The starting design is a 67-residue minibinder whose three helices sit against a bacterial DUF3127 domain-containing protein. Helix 1 lies across the target's strands, while helices 2 and 3 and the loop between them add further contacts.

Target sequence: MEIQGKVIAVLAPREGTSKTGNPWKVQEYVIETEEQYPKKMCFEIFGNDRISQFASMLVVGNTVKVSFDIDARQWNDRWFNSIRAWKVELPMQEPMAEIPPQAIPEPFPPAQPEAAATGESTDDLPF

Starting binder: SNYSSSEAFYRLMQSYLDEYERELRALRARGAGQAAIDALTDRIFAKIKREGPDGMADYMKDKVYRQ

Computed backbone of the complex, before any changes:
């Protein structure tokens, strides 16, 4: 699952060690969608390497695309959600107004031209 | 490395949640009341604090009771 939004909070990390001395770390972040009715998502990243990898992008004010898993667990008579991110990246930028597009009105058969194939700008799916 | 250890932390946390859910189901199947469920909750958190990684019980409490 993916959501794009502006980082509005970076929460303090939590960390510790296992009984065998192995470190663990988790950090939470909040993004807000940039749409007419904004939504907020609080998500967590596990692992010092992954947290460090994305730290330069996860700065308040930056717009990011977050890839995450969701799950729900039961506790007592309630359910709580877990939103765990596994990738953060800069949003896809639209190419400039150059249009390589539809130089080929051909249907694209399943056969694949090799390597560096023609771009995919098929008009089969408006978004 | 730290990624592998944090994945192990996450998976161990899920295993404690699996244990809790199994025991909750068993309590409900025999008609146990809220007092028994509260005792289960306390016992599982105590087990995590005693046997689990440092800080896991506190992290899970914050996550569960964040309201």
């Amino acid at each position: 699952m993916e959501i794009q939004g502006k980082v509005i909070a970076v929460l303090a990390p939590r960390e510790g060690t296992s009984k065998t001395g192995n470190p663990w770390k988790v950090q939470e972040y909040v993004i807000e969608t940039e749409e007419q009715y904004p939504k907020k998502m609080c998500f967590e990243i596990f692992g010092n390497d992954r947290i460090s990898q994305f730290a330069s992008m996860l700065v308040v004010g930056n717009t990011v695309k977050v890839s995450f898993d969701i799950d729900a667990r039961q506790w007592n008579d309630r359910w709580f959600n877990s939103i765990r991110a596994w990738k953060v990246e800069l949003p896809m930028q639209e190419p400039m107004a150059e249009i390589p597009p539809q130089a080929i009105p051909e249907p694209f058969p399943p056969a694949q031209p090799e390597a560096a194939a023609t771009g995919e700008s098929t008009d089969d799916l408006p978004f | 490395s730290n990624y592998s250890s944090s994945e192990a932390f996450y998976r161990l946390m899920q295993s404690y949640l699996d244990e809790y859910e199994r025991e909750l189901r068993a309590l409900r199947a025999r008609g146990a009341g809220q007092a028994a469920i509260d005792a289960l909750t306390d016992r599982i958190f105590a087990k995590i604090k005693r046997e689990g990684p440092d800080g896991m019980a506190d992290y899970m409490k914050d996550k569960v009771y964040r309201q």

All structures and outcomes here come from computed predictions, not from measurements. Each round alters the working design, the best binder so far.

## Round 1: E7R and Y59F

Binder Glu7 forms a salt bridge with target Arg84, while binder Tyr59 touches target Arg14, Val26 and Phe46 and hydrogen-bonds to Glu44. Is this variant predicted to bind better, worse or the same?

Worse. Arg7 finds no steady partner, and Phe59 keeps only Val26 and Phe46. Either lost polar link could be responsible.

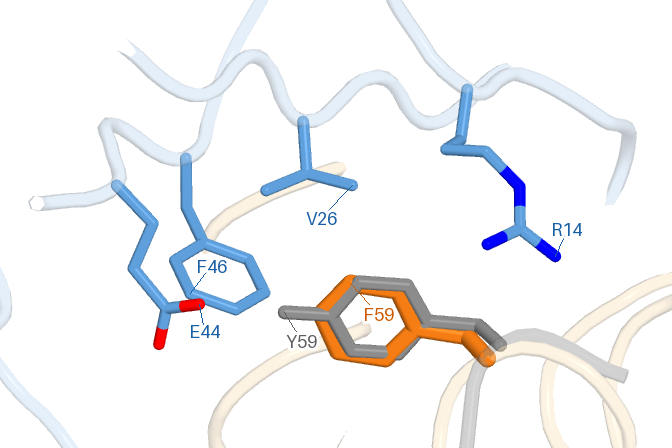
Y59F beside target Arg14, Val26, Glu44 and Phe46, with the old side chain gray, the new orange and the target blue. Only one of the repeated predictions is pictured each time, with dashes for its possible hydrogen bonds; the text goes by what most predictions agree on, which may be fewer bonds.

## Round 2: S6D and I37L

Binder Ser6 touches target Phe46 and hydrogen-bonds to the Lys25 and Gly47 backbone; binder Ile37 grazes target Asn76. Do these changes improve predicted binding?

Yes, and both are kept. Asp6 bonds to the target's Asp49 and Arg50 backbone, and binder Glu7 gains a salt bridge to that arginine. Leu37 still only grazes Asn76. The new links may outweigh repulsion from Asp49.

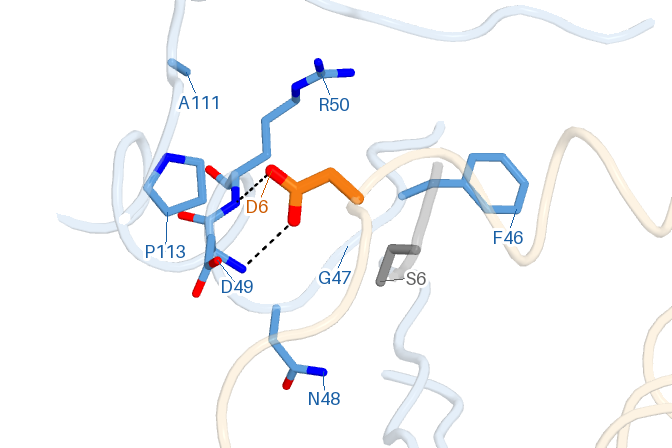
S6D near target Gly47, Asp49 and Arg50, with the old binder laid onto the new pose.

## Round 3: E7D and Y10L

Binder Glu7 pairs with target Arg50 and Arg84, and binder Tyr10 rests against target Phe46 and Arg84. What happens to predicted binding with these changes?

It gets much weaker. Leu10 keeps both partners, but Asp7 loses its salt bridges, perhaps because it is too short.

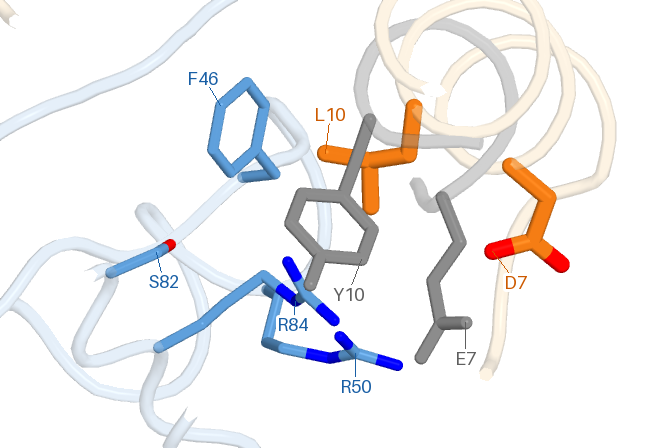
E7D and Y10L with target Phe46, Arg50 and Arg84.

## Round 4: F9M

Binder Phe9, in helix 1, lies against target Trp24 and Phe46. Is F9M predicted to be better, worse or the same?

Better, so it joins the working design. Met9 keeps both partners and adds target Ser18 and Asn22, while binder Pro53, Met56 and Tyr59 settle against Trp24. A flexible chain probably fits here more easily than a rigid ring.

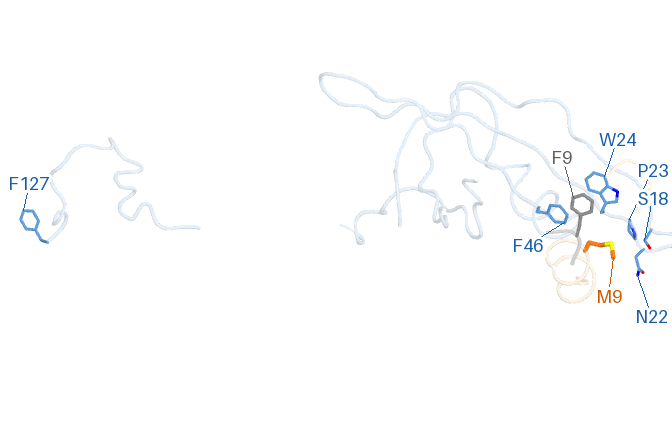
F9M among target Ser18, Asn22, Trp24 and Phe46.

## Round 5: Y20F and Y65E

Binder Tyr20 leans on target Trp75 and hydrogen-bonds to the Asn76 backbone; binder Tyr65 brushes Trp75. Does this pair improve predicted binding?

No, it makes it far worse, and the binder cannot be placed reliably. Removing Tyr20's hydroxyl or adding charge near Trp75 might be the cause.

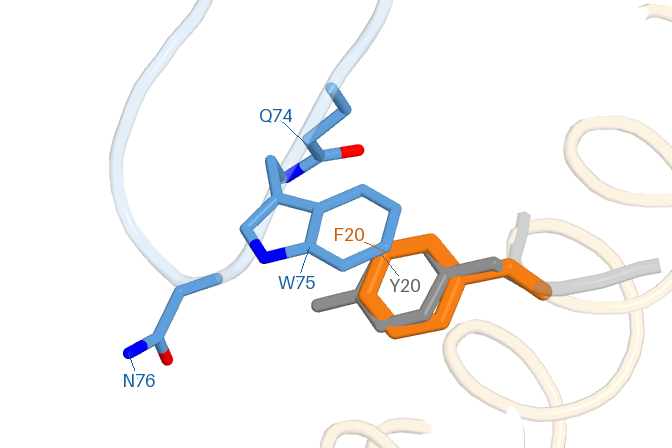
Y20F laid onto the earlier pose, beside target Gln74, Trp75 and Asn76.

## Round 6: K49Q and E51W

Binder Lys49 and Glu51, in helix 2, only skim target Lys19. What happens to modelled binding if both change?

It weakens sharply. The new residues remain peripheral, while binder Asp6, Met9 and Glu21 lose contacts elsewhere. The local contacts do not explain the drop.

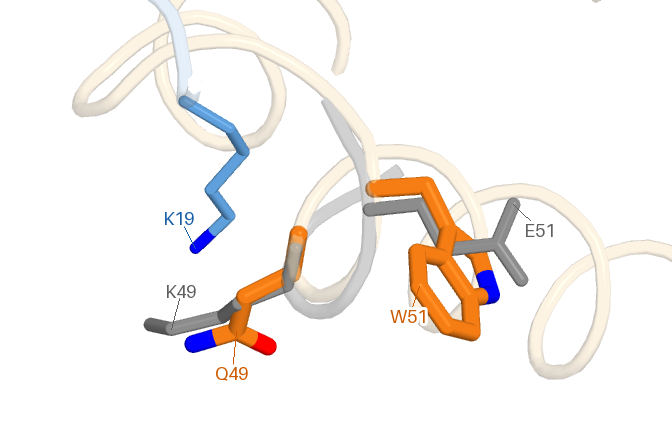
K49Q and E51W near target Lys19, with the old binder laid onto the new pose.

## Round 7: S5K

Binder Ser5 hardly reaches target Asn22. Is S5K expected to bind better, worse or the same?

About the same, so Ser5 stays. Lys5 is equally marginal, apparently finding no partner for its charge.

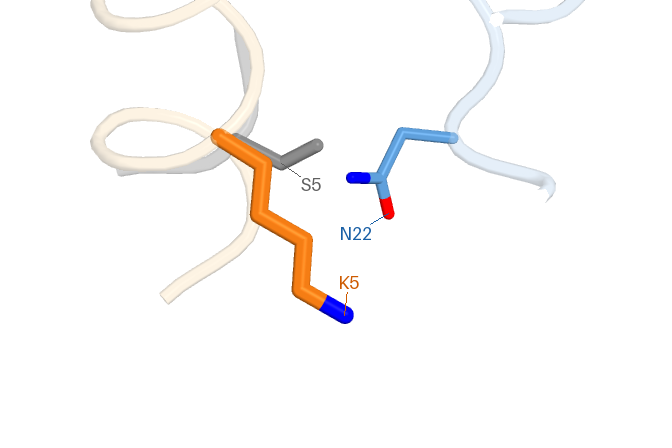
S5K beside target Asn22.

## Round 8: D6S and M9F

Binder Asp6 now touches target Gly47 and bonds to the Asn48 and Asp49 backbone; binder Met9 contacts target Ser18, Asn22, Trp24 and Phe46. Does restoring the original residues improve predicted binding?

No, it becomes far worse. Ser6 keeps only Gly47, and Phe9 only Trp24 and Phe46. Binder Leu37 remains, suggesting it cannot supply the earlier gains alone.

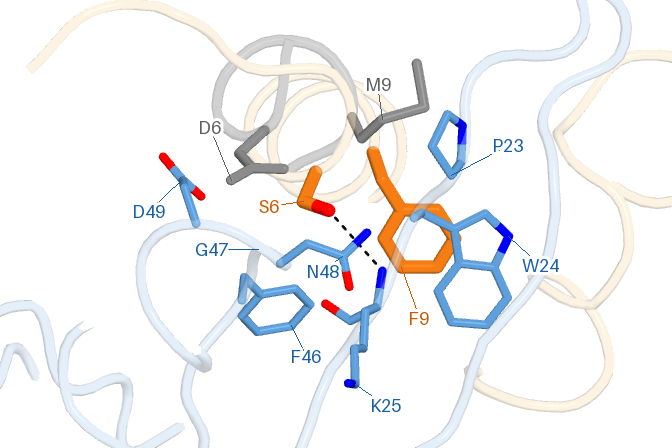
D6S and M9F with target Trp24, Phe46, Gly47, Asn48 and Asp49.

## Round 9: S5L and Y20L

Binder Ser5 grazes target Asn22, and binder Tyr20 holds target Trp75 and Asn76. What happens to predicted binding with leucine at both positions?

It falls steeply. Leu5 meets Asn22, but Leu20 has no stable contact and the binder shifts. Losing tyrosine's ring and hydroxyl plausibly removes an anchor.

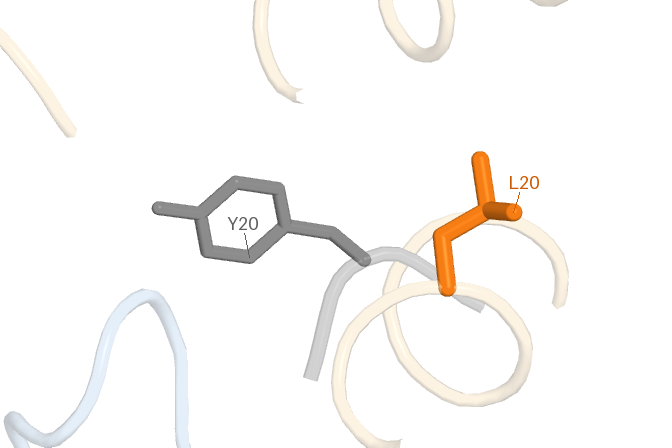
Y20L, with the old binder laid onto the new pose and no target residue near enough to draw.

## Round 10: D6E

Binder Asp6 hydrogen-bonds to the target's Asn48 and Asp49 backbone. Is the longer glutamate predicted to be better, worse or the same?

Worse. Glu6 keeps those bonds, but binder Met9 loses target Asn22 and Phe46, and binder Gln34 loses target Asn76. The extra length may nudge the binder out of place.

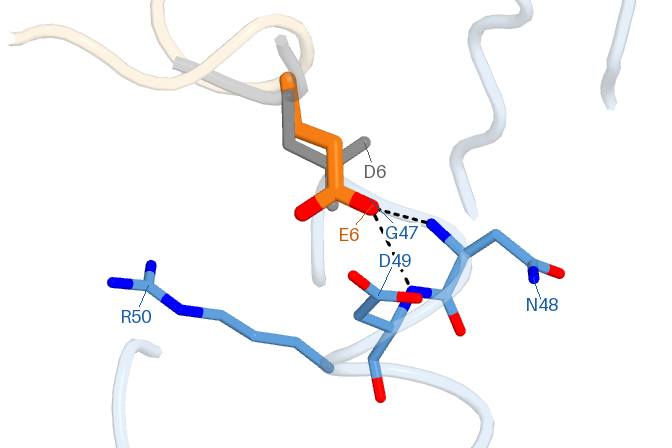
D6E beside target Gly47, Asn48, Asp49 and Arg50.

## Round 11: N2K and Q14W

Binder Asn2 brushes target Asp49, and binder Gln14 hydrogen-bonds to target Arg73. Do these changes improve computed binding?

No, they make it worse. Lys2 stays peripheral. Trp14 lies against target Arg73 and Ser82 without the hydrogen bond, and binder Glu21 loses its Arg73 salt bridge. The bulky ring may disturb this polar cluster.

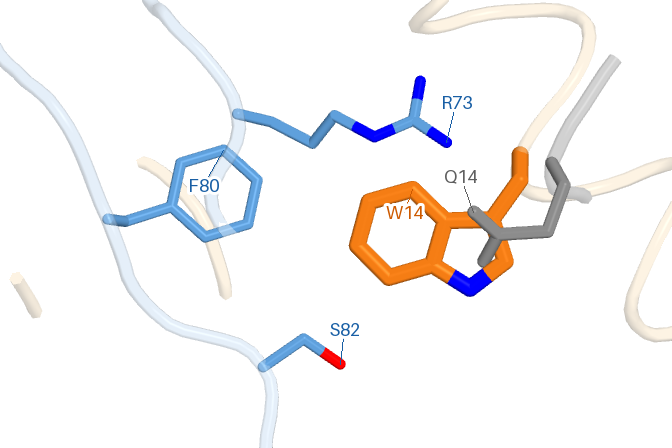
Q14W with target Arg73, Phe80 and Ser82.

## Round 12: M9A and T41D

Binder Met9 nestles among target Ser18, Asn22, Trp24 and Phe46; binder Thr41 touches target Trp75. What happens to predicted binding with this pair?

It weakens. Asp41 adds a hydrogen bond to Trp75, but Ala9 scarcely reaches Trp24 and Phe46, probably leaving a gap.

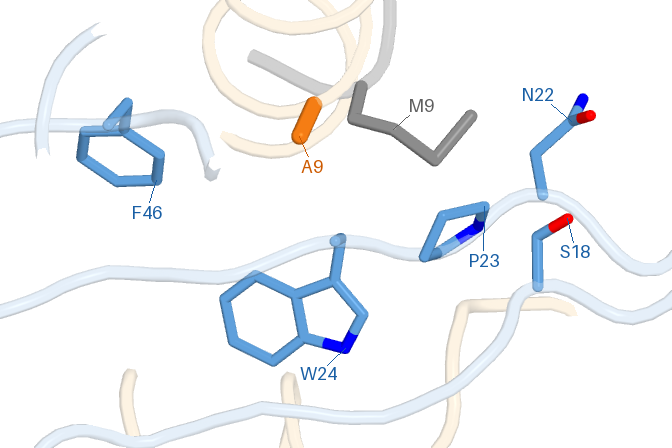
M9A among target Ser18, Asn22, Trp24 and Phe46.

## Round 13: Y59Q and K63I

In helix 3, binder Tyr59 and Lys63 both bond to target Glu44. The tyrosine also meets target Arg14, Trp24 and Val26, and the lysine Phe80 and Ser82. Is predicted binding better, worse or the same?

Far worse, with no trustworthy placement to inspect. Replacing both partners of Glu44, along with an aromatic ring, is a possible reason.

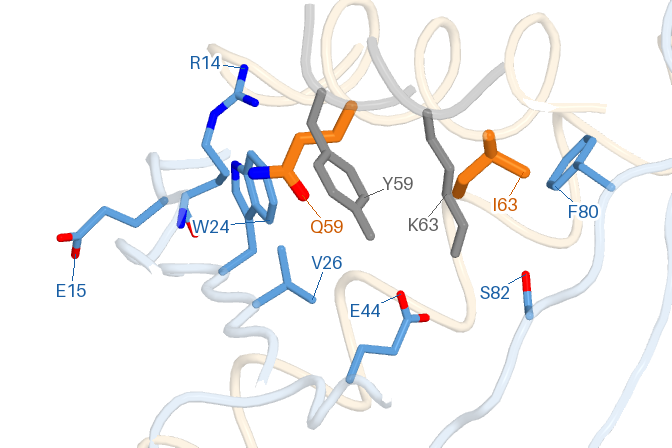
Y59Q and K63I laid onto the earlier pose, near target Trp24, Glu44 and Phe80.

## Round 14: R50E and G55Y

The binder's own Arg50 skims target Lys19, and its loop residue Gly55 skims target Trp24. Does this pair improve predicted binding?

No, it is much worse. Glu50 still skims Lys19, and Tyr55 only brushes target Glu15, Gly16 and Trp24. These contacts explain little, though the loop may need glycine's flexibility.

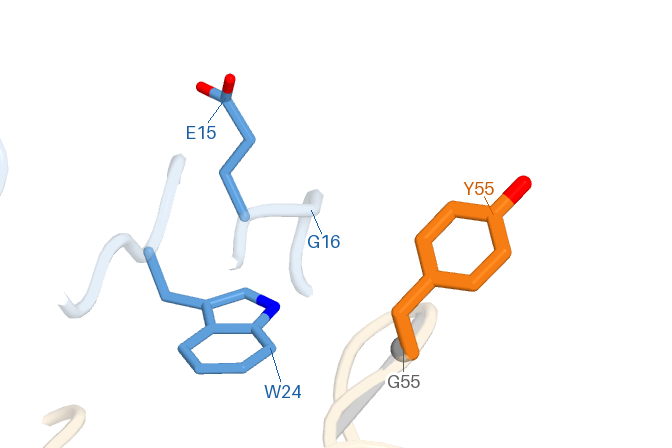
G55Y near target Glu15, Gly16 and Trp24.

## Round 15: Y10R and Y20A

Binder Tyr10 touches target Phe46 and hydrogen-bonds to Arg84; binder Tyr20 engages target Trp75 and Asn76. What happens to modelled binding without these tyrosines?

It gets far weaker. Arg10 keeps the packing but brings positive charge near target Arg73 and Arg84. Ala20 touches Trp75 but loses the Asn76 bond. Both effects could contribute.

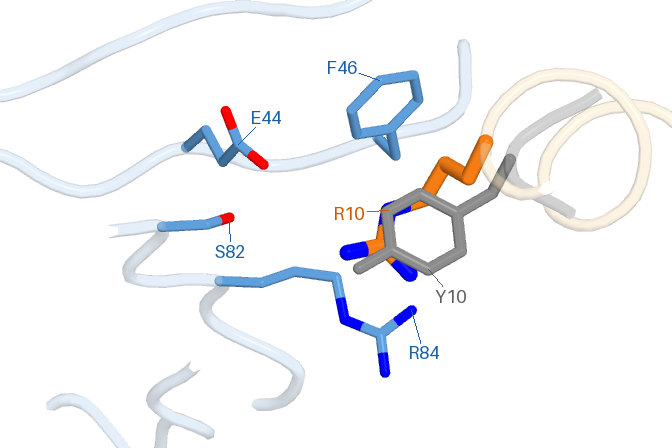
Y10R with target Glu44, Phe46 and Arg84.

## Round 16: D54P and Q67S

Binder Asp54 pairs with target Lys19, and its backbone bonds to target Thr17 and Trp24. Binder Gln67's backbone bonds to target Arg78. Is this variant predicted to be better, worse or the same?

Far worse. Pro54 keeps only the Trp24 bond, and Ser67 merely grazes target Phe80. Proline lacks both a charge and a backbone NH, which likely loosens the loop's hold.

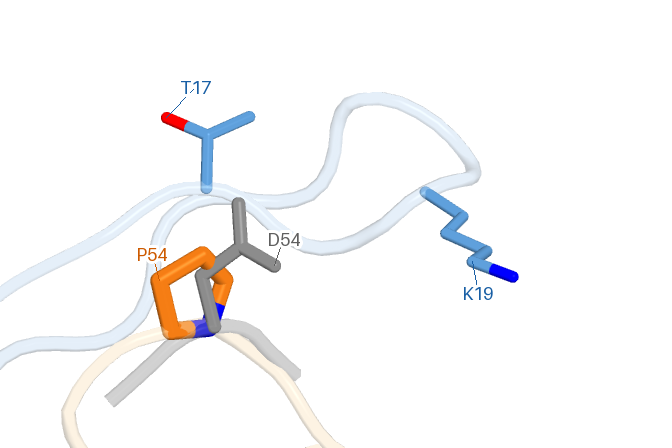
D54P beside target Thr17 and Lys19.

## Round 17: L37R and D62Y

Binder Leu37 brushes target Asn76, and binder Asp62 forms a salt bridge with target Arg14. Do these changes improve predicted binding?

No, they are roughly neutral and are not kept. Arg37 bonds to target Asn76 and Asp77, while Tyr62 touches Arg14 and hydrogen-bonds to target Glu28. These gains may just offset the lost salt bridge.

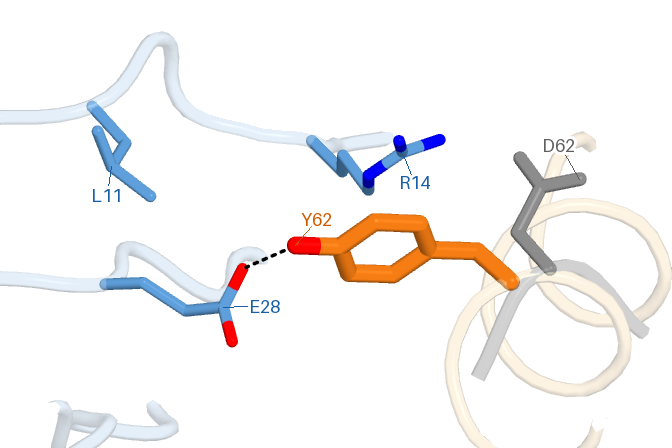
D62Y with target Leu11, Arg14 and Glu28.

## Round 18: Y10L and L17F

Binder Tyr10 contacts target Phe46 and Arg84, and binder Leu17 contacts target Arg73 and Trp75. What happens to predicted binding with this pair?

It improves, and both changes are kept. Leu10 retains the packing without the Arg84 hydrogen bond, while Phe17 keeps both partners and adds target Phe80. The ring may fill this aromatic patch better, though neither change is tested alone.

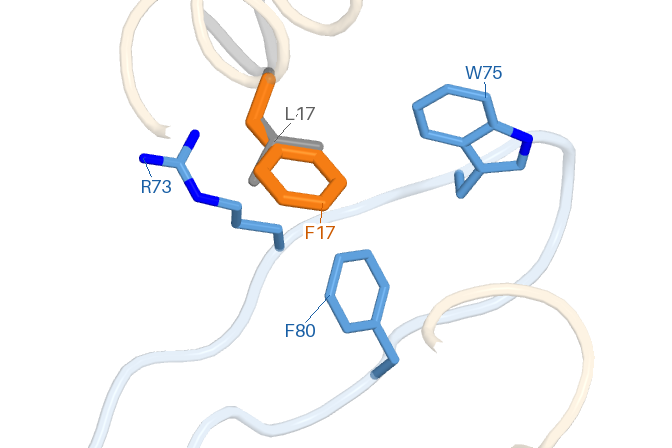
L17F among target Arg73, Trp75 and Phe80.

## What the predictions favor

The best design carries S6D, F9M, Y10L, L17F and I37L. It is predicted to bind far better than the start, with a confidently modelled interface.

Final binder: SNYSSDEAMLRLMQSYFDEYERELRALRARGAGQAALDALTDRIFAKIKREGPDGMADYMKDKVYRQ

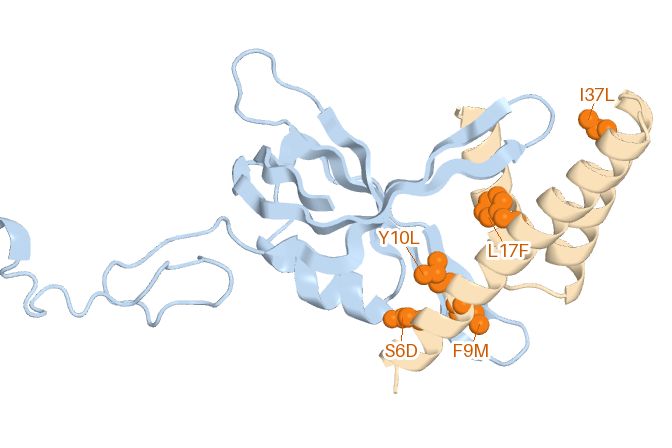
The final complex, with the target pale blue, the binder pale orange and the changed side chains as orange spheres.

Along binder helix 1, the predictions favor a short aspartate at 6 for the target's Asn48 and Asp49 backbone, and flexible methionine at 9 beside target Trp24 and Phe46. They favor leucine at 10 together with phenylalanine at 17 over the target's aromatic surfaces. Paired changes suggest keeping binder Glu7 near the target's arginines, Gln14 for target Arg73, and Tyr20 for target Trp75 and Asn76.

Further along, they favor retaining binder Asp54 and Gly55 in the loop, and Tyr59 and Lys63 around target Glu44. They discourage lengthening position 6, shrinking 9 or 20, adding positive charge at 7 or 10, and putting proline or bulky rings in or just before that loop.